Antibody Fv design against ClpS

The target is the ATP-dependent Clp protease adapter protein ClpS from Nostocales.

Target sequence: MSVETIEKRSTTRKLAPQYRVLLHNDDYNSMEYVVQVLMTTVPSITQPQAISIMMEAHTNGLALVITCAQEHAEFYCETLKSHGLSSTIEPDE

Starting Fv sequence: VH: EVQLVQSGAEVKKPGESLKISCKGSGYTFTDYLIHWVRQAPGQRLEWMGSIGTSSGFTAYNQKFKDRFVFSLDTSVSTAYLQISSLKAEDTAVYYCARLTYRGLDYWGQGTTVTVSS VL: DIQMTQSPSSVSASVGDRVTITCSASQGEYILLNWYQQKPGKAPKLLIYHASNLQSGVPSRFSGSGSGTDFTLTISSLQPEDFATYYCQYNAGTESTFGGGTKLEIK

Predicted structure:
């Protein structure tokens, strides 16, 4: 194994692919429920942030929830959908 | 009809292992999280953790991070709970349930585990 | 972490009585709480979701109310089949929290 190979792996370890978790507008769930599910699913989201995300999805049809590594993005999205919210992920470019 | 069917009762000795199955039917298994809940004799319901049936990602109650492992076989719509190094205090009924917007709306019938010398 | 305090821990009542069971969350403002019935040897059964919505197939004598941190389950006229243990429950993302339960016994 060459020194060159080891150095390349070491310098790129933080570059895990990032994904955006998106919340889509939904006309069926209460604003209170949406806020609660956002806050409890993504621990870093505060109540003001959850309200802002919910309002943006309501107003514009779509809102960014969080950007994170793919594995976590998939799990957050799955969890939001299990709770009956509309969510997708996409690569962060 | 939505159903969660669990494997049958187990009688074990301390130090042994077991694996409980929870097979979902009547719905798309990978649409919903599966939660595991324990109830020791005469005791309250106790949340053990959950697993994402699409991602396989797990969340454990801190109390159950050791010796308890959740897993899946999505090809047969089945979630598993494995308990290693069994102790007498693991004697309980173990439930699986699916999480929807209505909460834990469907539950397995429970698997009774008895650990005794 | 949110703790659910359920009271009373037990209640003795007669057929036809009105019974009220309470559940309080230690914190939070947007909590939507669920209620479950469990009979001996059986899995829990969902009764009420999101504080006040009756699950399909549940008799209308069951009702839920509350908001914020304080919630109640009411049975307006007890029937013989209602003697069971009742749990409140809150879902938080990937987690669930149960109250301590209320055992409803025949007087």
């Amino acid at each position: 194994m060459s020194v060159e190979t080891i150095e390349k792996r070491s310098t790129t370890r933080k570059l895990a692919p990032q994904y955006r978790v998106l919340l889509h507008n939904d006309d069926y769930n209460s604003m209170e429920y949406v806020v609660q599910v956002l806050m409890t699913t993504v621990p870093s989201i505060t109540q003001p942030q959850a309200i802002s995300i919910m309002m943006e999805a309501h107003t514009n049809g779509l809102a960014l929830v969080i950007t994170c590594a793919q594995e976590h993005a998939e799990f957050y999205c799955e969890t939001l959908k299990s709770h009956g919210l509309s969510s997708t992920i996409e690569p962060d470019e | 009809e939505v159903q969660l069917v669990q494997s049958g009762a187990e009688v074990k000795k301390p130090g042994e292992s077991l694996k409980i199955s929870c097979k979902g039917s009547g719905y798309t298994f990978t649409d919903y999280l599966i939660h595991w809940v324990r109830q020791a004799p005469g005791q309250r319901l106790e949340w053990m953790g959950s697993i994402g049936t699409s991602s396989g990602f797990t969340a454990y109650n801190q109390k159950f991070k050791d010796r308890f492992v959740f897993s899946l076989d999505t090809s047969v719509s089945t979630a598993y709970l494995q308990i290693s190094s069994l102790k007498a205090e693991d004697t309980a009924v173990y439930y699986c349930a699916r999480l929807t917007y209505r909460g834990l709306d469907y539950w397995g019938q429970g698997t009774t585990v008895t650990v005794s010398s | 972490d949110i703790q659910m305090t359920q009271s009373p821990s037990s209640v003795s009542a007669s057929v036809g009585d009105r019974v009220t069971i309470t559940c309080s969350a230690s914190q939070g403002e947007y909590i939507l709480l669920n209620w479950y019935q469990q009979k001996p040897g059986k899995a829990p059964k969902l009764l009420i979701y999101h504080a006040s919505n009756l699950q399909s197939g549940v008799p209308s004598r069951f009702s839920g109310s509350g908001s914020g941190t304080d919630f109640t389950l009411t049975i307006s006229s007890l029937q013989p089949e209602d003697f069971a243990t009742y749990y409140c429950q809150y879902n938080a993302g990937t987690e669930s929290t149960f109250g301590g339960g209320t055992k409803l016994e025949i007087k």

None of these antibodies has been made or assayed, so every structure and binding effect described here is a prediction.

The first mutant, H:S54→R + H:F57→Q, comes out far behind the starting design in the prediction. (H: and L: mark the heavy and light chains, each numbered sequentially; unprefixed residues belong to ClpS.) In CDR-H2, the backbone of H:S54 hydrogen-bonds to E78, and the H:F57 ring rests against E71, H72 and F75. The mutant has no reliable pose. Losing the aromatic ring may be costly, but its effect cannot be separated from that of the arginine.

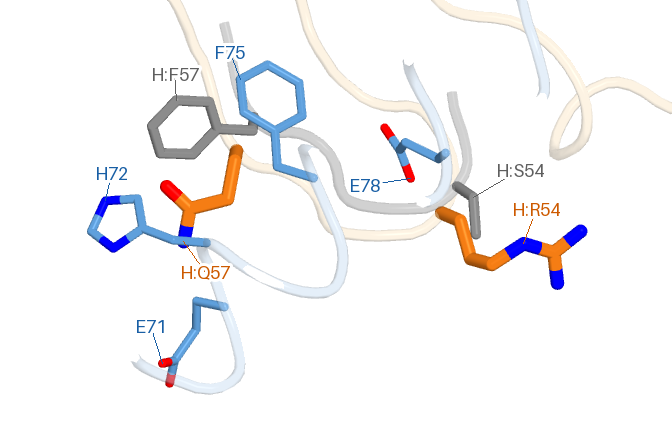
H:S54→R + H:F57→Q near E71, H72, F75 and E78, with old side chains in gray, new ones in orange and target residues in blue. In every panel, a dashed line is a polar contact in that particular model; the text follows the consensus of the predictions, so the two can differ.

H:S54→D alone is strongly disfavored by the calculation. The aspartate keeps no stable contact with ClpS, and the pose shifts: H:T53 loses its backbone hydrogen bond to E78, H:F57 leaves H72, and L:Y30 leaves E32. Repulsion between the new carboxylate and E78 is a likely cause. The starting design remains the running best.

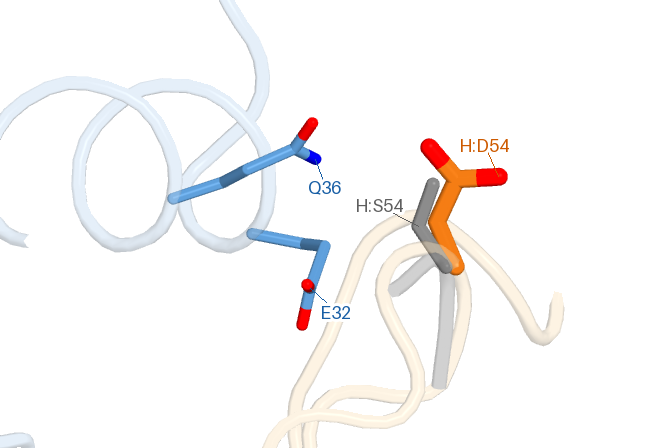
H:S54→D, with the old binder laid onto the new pose and target residues E32 and Q36 drawn.

H:G52→N + H:F57→Q is computed to be highly unfavorable. H:G52 in CDR-H2 only grazes F75 and E78, and the mutant cannot be placed on the target with confidence. Asparagine may crowd a spot where glycine fits, although this pair also removes the H:F57 ring, and either change could be responsible.

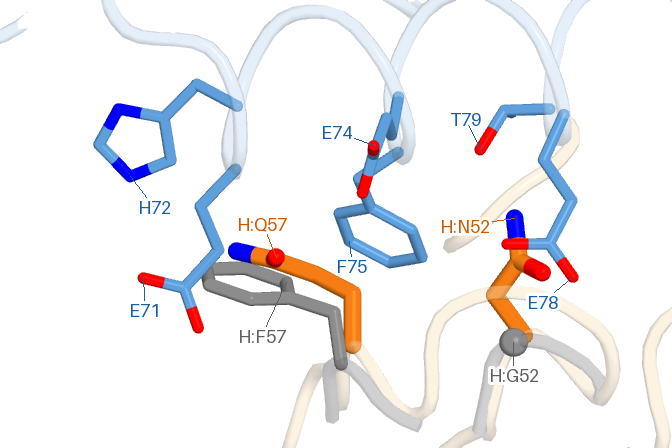
H:G52→N + H:F57→Q laid onto the earlier design's pose, near E71, H72, F75 and E78.

With L:Y30→L + L:N91→S, the design comes out ahead in the prediction. In CDR-L1, L:Y30 lies against E32, Q36 and Q47 and makes a backbone hydrogen bond to Q36. The smaller leucine retains only the packing on E32 and Q36. In CDR-L3, L:S91 brushes H83 as lightly as the asparagine does. These contacts do not explain the gain, and neither mutation can be credited alone. The pair is carried forward as the running best.

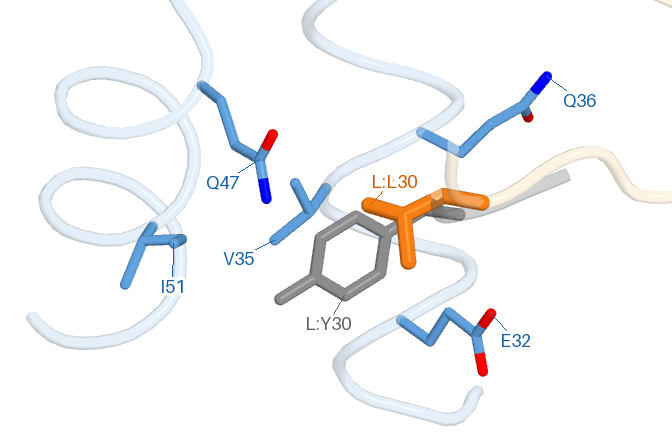
L:Y30→L beside E32, V35, Q36, Q47 and I51.

The calculation favors H:S54→I over the new running best. Isoleucine preserves the backbone hydrogen bond to E78 and also packs its side chain against that residue. A glutamate has nonpolar methylene groups beneath its charged tip, and covering them with an uncharged side chain plausibly accounts for the gain. H:I54 joins the running best.

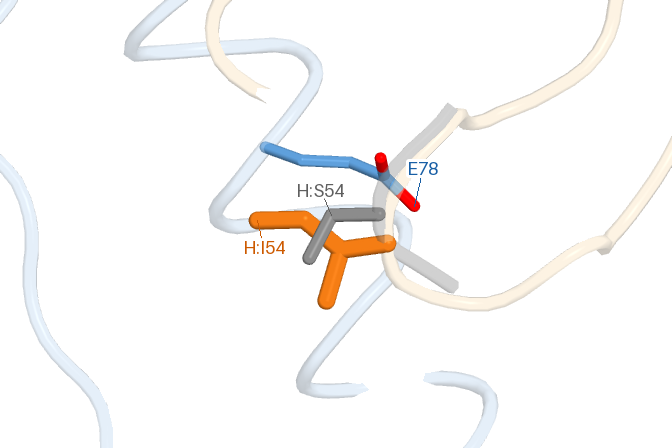
H:S54→I next to E78.

H:Y32→L + L:T94→H comes out behind in the prediction. In CDR-H1, leucine packs on S82 just as H:Y32 does. More changes in CDR-L3, where L:T94 sits against F75 and T79 but the histidine contacts P43 instead. Neighboring L:G93 loses its backbone hydrogen bonds to T40 and H83, and H:S55 comes away from F75. New contacts form elsewhere (H:L33 with F75, H:Y101 with Y33, L:L30 with Q47), yet the pair is dropped. The displaced CDR-L3 looks like the main cost, though the two mutations are not separated.

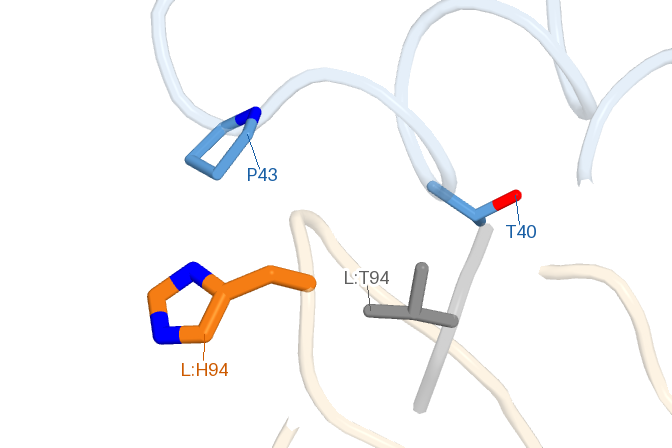
L:T94→H near T40 and P43, with the old binder laid onto the new pose.

H:G52→K + H:Y101→M is disfavored by a wide margin. In the running best, H:Y101 of CDR-H3 packs against H83 and shares a backbone-to-backbone hydrogen bond with S82. The mutant yields no dependable pose. A long, charged lysine may not fit beside F75 and E78, and flexible methionine may be a poor substitute for a flat ring, but the blame cannot be divided.

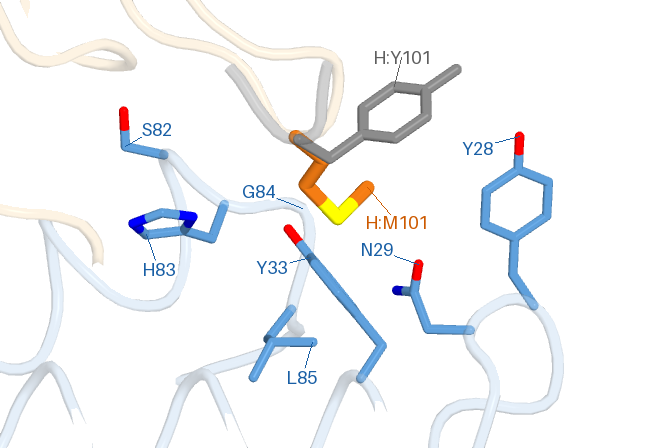
H:Y101→M laid onto the earlier design's pose, near Y33, S82, H83 and G84.

The prediction puts H:G52→H + L:A92→H far behind. Both positions hold very small residues close to the target, with H:G52 skimming F75 and E78 and L:A92 of CDR-L3 packed against T40. With an imidazole ring at each, no trustworthy complex emerges. Crowding at one or both sites is a reasonable guess.

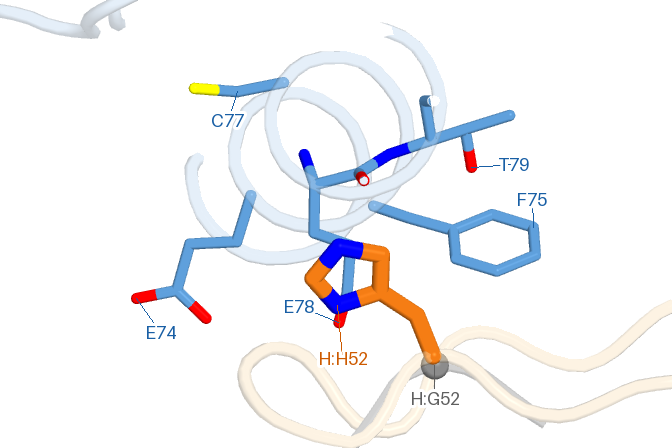
H:G52→H laid onto the earlier design's pose, near E74, F75, E78 and T79.

L:G93→K is computed to be very unfavorable. The glycine hydrogen-bonds through its backbone to T40 and H83, and lysine here is enough on its own to leave the pose uncertain. Those bonds probably need a close approach, or a backbone conformation, that is difficult with a long side chain attached.

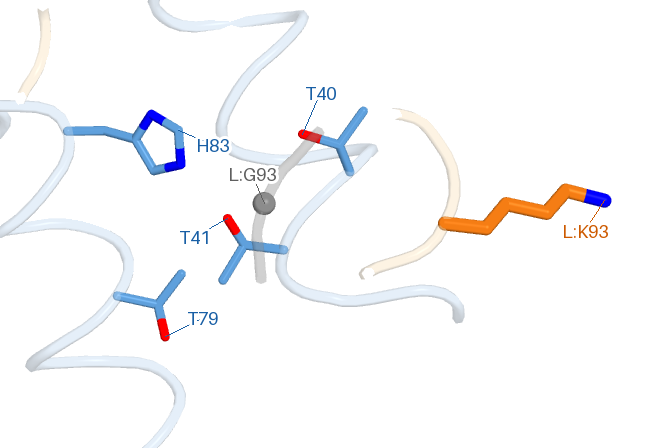
L:G93→K laid onto the earlier design's pose, among T40, T41, T79 and H83.

H:G52→S + H:Y101→L also falls far behind in the prediction. Serine adds little bulk near F75 and E78, and leucine keeps a hydrophobic group where the tyrosine meets H83, but the pose is again unreliable. Every replacement of H:G52 has fared badly, which suggests a tight spot. Each comes with a second mutation, however, so the case for glycine is indirect, as is the case for H:Y101.

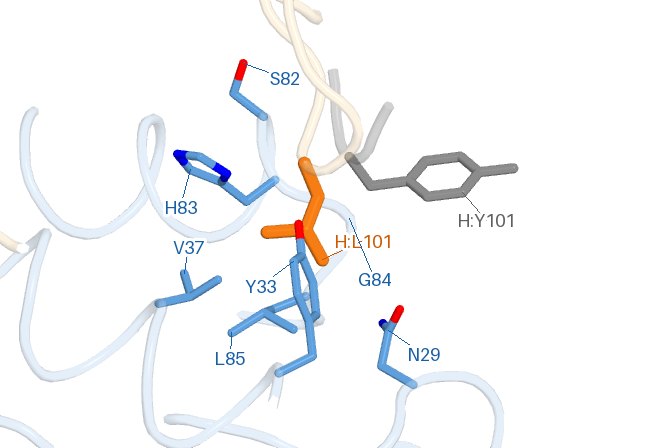
H:Y101→L laid onto the earlier design's pose, near Y33, V37, S82 and H83.

L:T94→F is computed to be favorable. Phenylalanine contacts F75 and T79, as threonine does, but offers them a larger nonpolar face. Around it, H:L33 gains packing on F75 and H:Y101 on Y33, while H:S55 loses its contact with F75. Better hydrophobic coverage of this patch is the likely benefit. A ring alone may not be enough, since the more polar histidine leaves the patch in the earlier double mutant. L:F94 is kept in the running best.

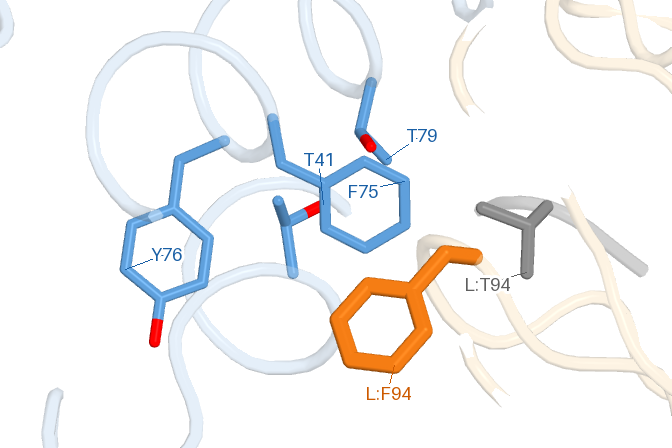
L:T94→F beside T41, F75, Y76 and T79.

The calculation heavily disfavors H:L33→Q + H:L99→S. H:L33 in CDR-H1 packs against F75, E78 and T79, H:L99 in CDR-H3 packs against H83, and both hydrogen-bond to S82 through the backbone. With polar residues in their place, no credible pose is found. The leucines probably supply nonpolar packing and shelter those hydrogen bonds from water, although their individual shares are unknown.

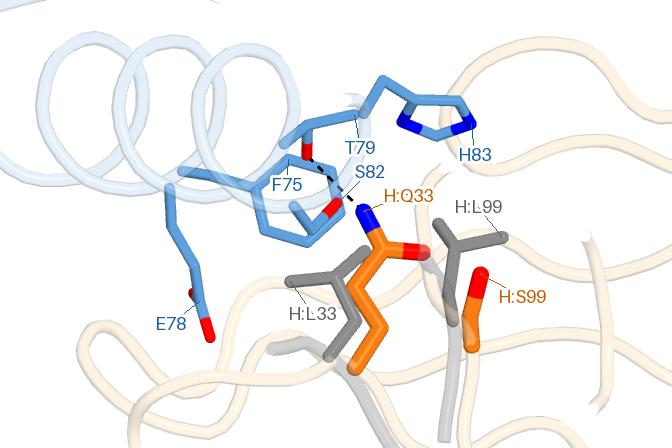
H:L33→Q + H:L99→S near F75, E78, T79, S82 and H83.

L:L30→F comes out about level in the prediction. In the current running best, L:L30 has only a glancing contact with Q36. Phenylalanine packs on Q36 and makes a backbone hydrogen bond to it, but adjacent L:I31 loses its packing on E32 and Q36. The loop seems to trade one set of contacts for another, and leucine stays.

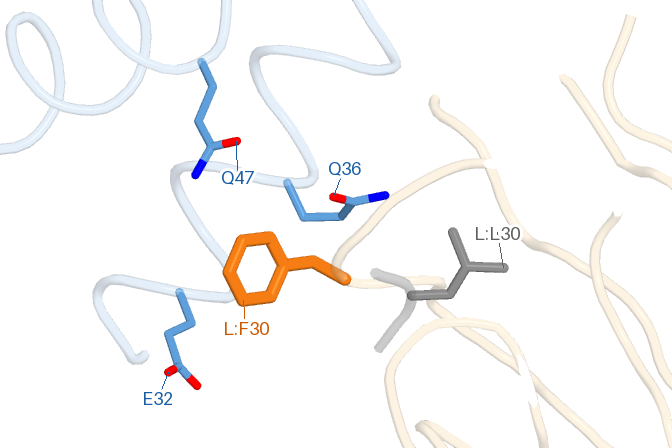
L:L30→F beside E32, Q36 and Q47.

H:L99→R is computed to be unfavorable by a large margin. Arginine makes a hydrogen bond to H83, but gives up the leucine's packing there and its backbone bond to S82. H:L33 also loses its bond to S82, H:Y101 leaves Y33, and H:A59 leaves F75, though H:S55 regains contact with F75. Together with the mutant containing H:L99→S, this suggests that the site needs a compact hydrophobic side chain more than a polar partner for H83.

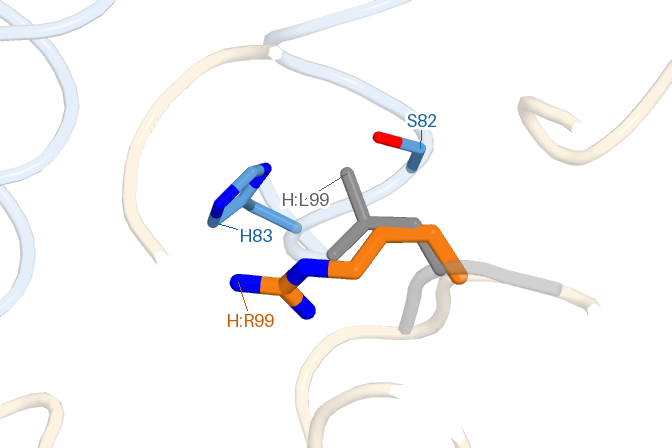
H:L99→R next to S82 and H83.

The calculation finds H:I54→Y roughly neutral. Tyrosine keeps both the backbone hydrogen bond and the packing at E78, and extends to E74. Meanwhile, L:E29 in CDR-L1 loses its backbone bond to Q36 and sits near the like-charged E32, which may offset the added contact. Position H:54 appears to accept either of these bulky, uncharged side chains. The running best retains isoleucine.

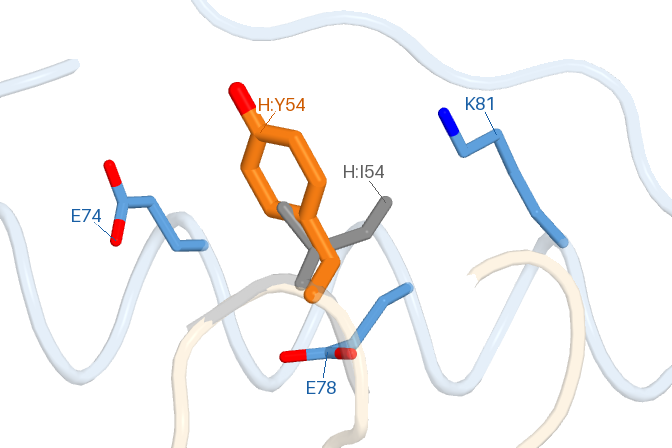
H:I54→Y near E74, E78 and K81.

L:G93→R comes out far behind in the prediction. The backbone hydrogen bonds to T40 and H83 disappear, and arginine makes only faint contact with M39, T40 and P43. Its neighbors pull away too, L:A92 from T40 and L:F94 from T79. As with lysine, a long, charged side chain seems to keep CDR-L3 from seating against the target, and the mutation is dropped.

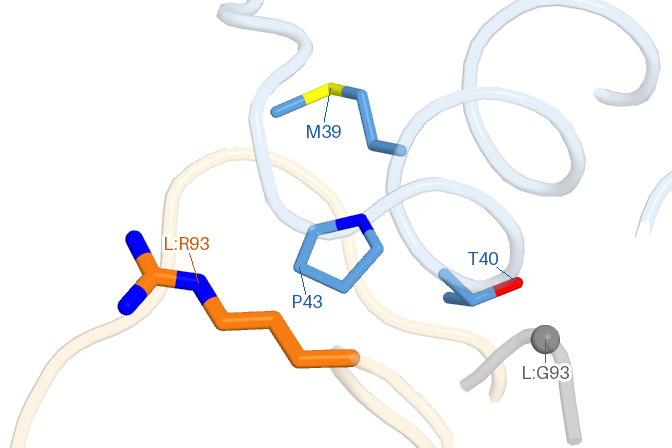
L:G93→R near M39, T40 and P43, with the old binder laid onto the new pose.

The best design overall carries H:S54→I + L:Y30→L + L:N91→S + L:T94→F. It comes out far ahead of the starting design in the prediction, with a confidently modelled interface.

Final Fv sequence: VH: EVQLVQSGAEVKKPGESLKISCKGSGYTFTDYLIHWVRQAPGQRLEWMGSIGTISGFTAYNQKFKDRFVFSLDTSVSTAYLQISSLKAEDTAVYYCARLTYRGLDYWGQGTTVTVSS VL: DIQMTQSPSSVSASVGDRVTITCSASQGELILLNWYQQKPGKAPKLLIYHASNLQSGVPSRFSGSGSGTDFTLTISSLQPEDFATYYCQYSAGFESTFGGGTKLEIK

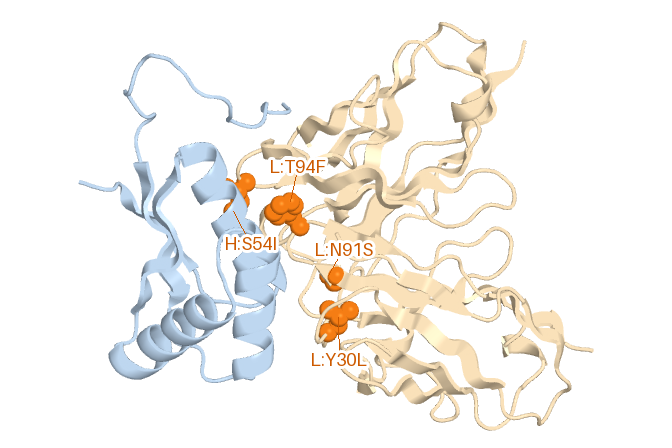
The whole final complex, with ClpS in pale blue, the Fv in pale orange and the side chains that differ from the start as orange spheres.

On this target, the predictions favor nonpolar packing around backbone hydrogen bonds, chiefly along the helix from E71 to H83. The clearest gains come from phenylalanine at L:94, against F75 and T79, and isoleucine at H:54, against E78, where tyrosine does about as well. E78 also takes hydrogen bonds from the backbone of H:T53, H:I54 and H:S55. Leucine is preferred at H:99, beside S82 and H83, and glycine at L:93, whose backbone reaches T40 and H83. H:L33, H:G52, H:F57, H:Y101 and L:A92 also look worth keeping, although the evidence for them comes only from double mutants.

The light chain covers E32, Y33 and Q36, largely through L:I31, L:L32 and L:H50. Nearby, L:30 takes leucine or phenylalanine about equally well, and the gain from L:Y30→L + L:N91→S belongs to the pair. The predictions disfavor an acidic residue at H:54, long basic residues at L:93 and H:99, and, less certainly, polar replacements for the nonpolar side chains on F75 and T79 or added bulk at H:52 and L:92.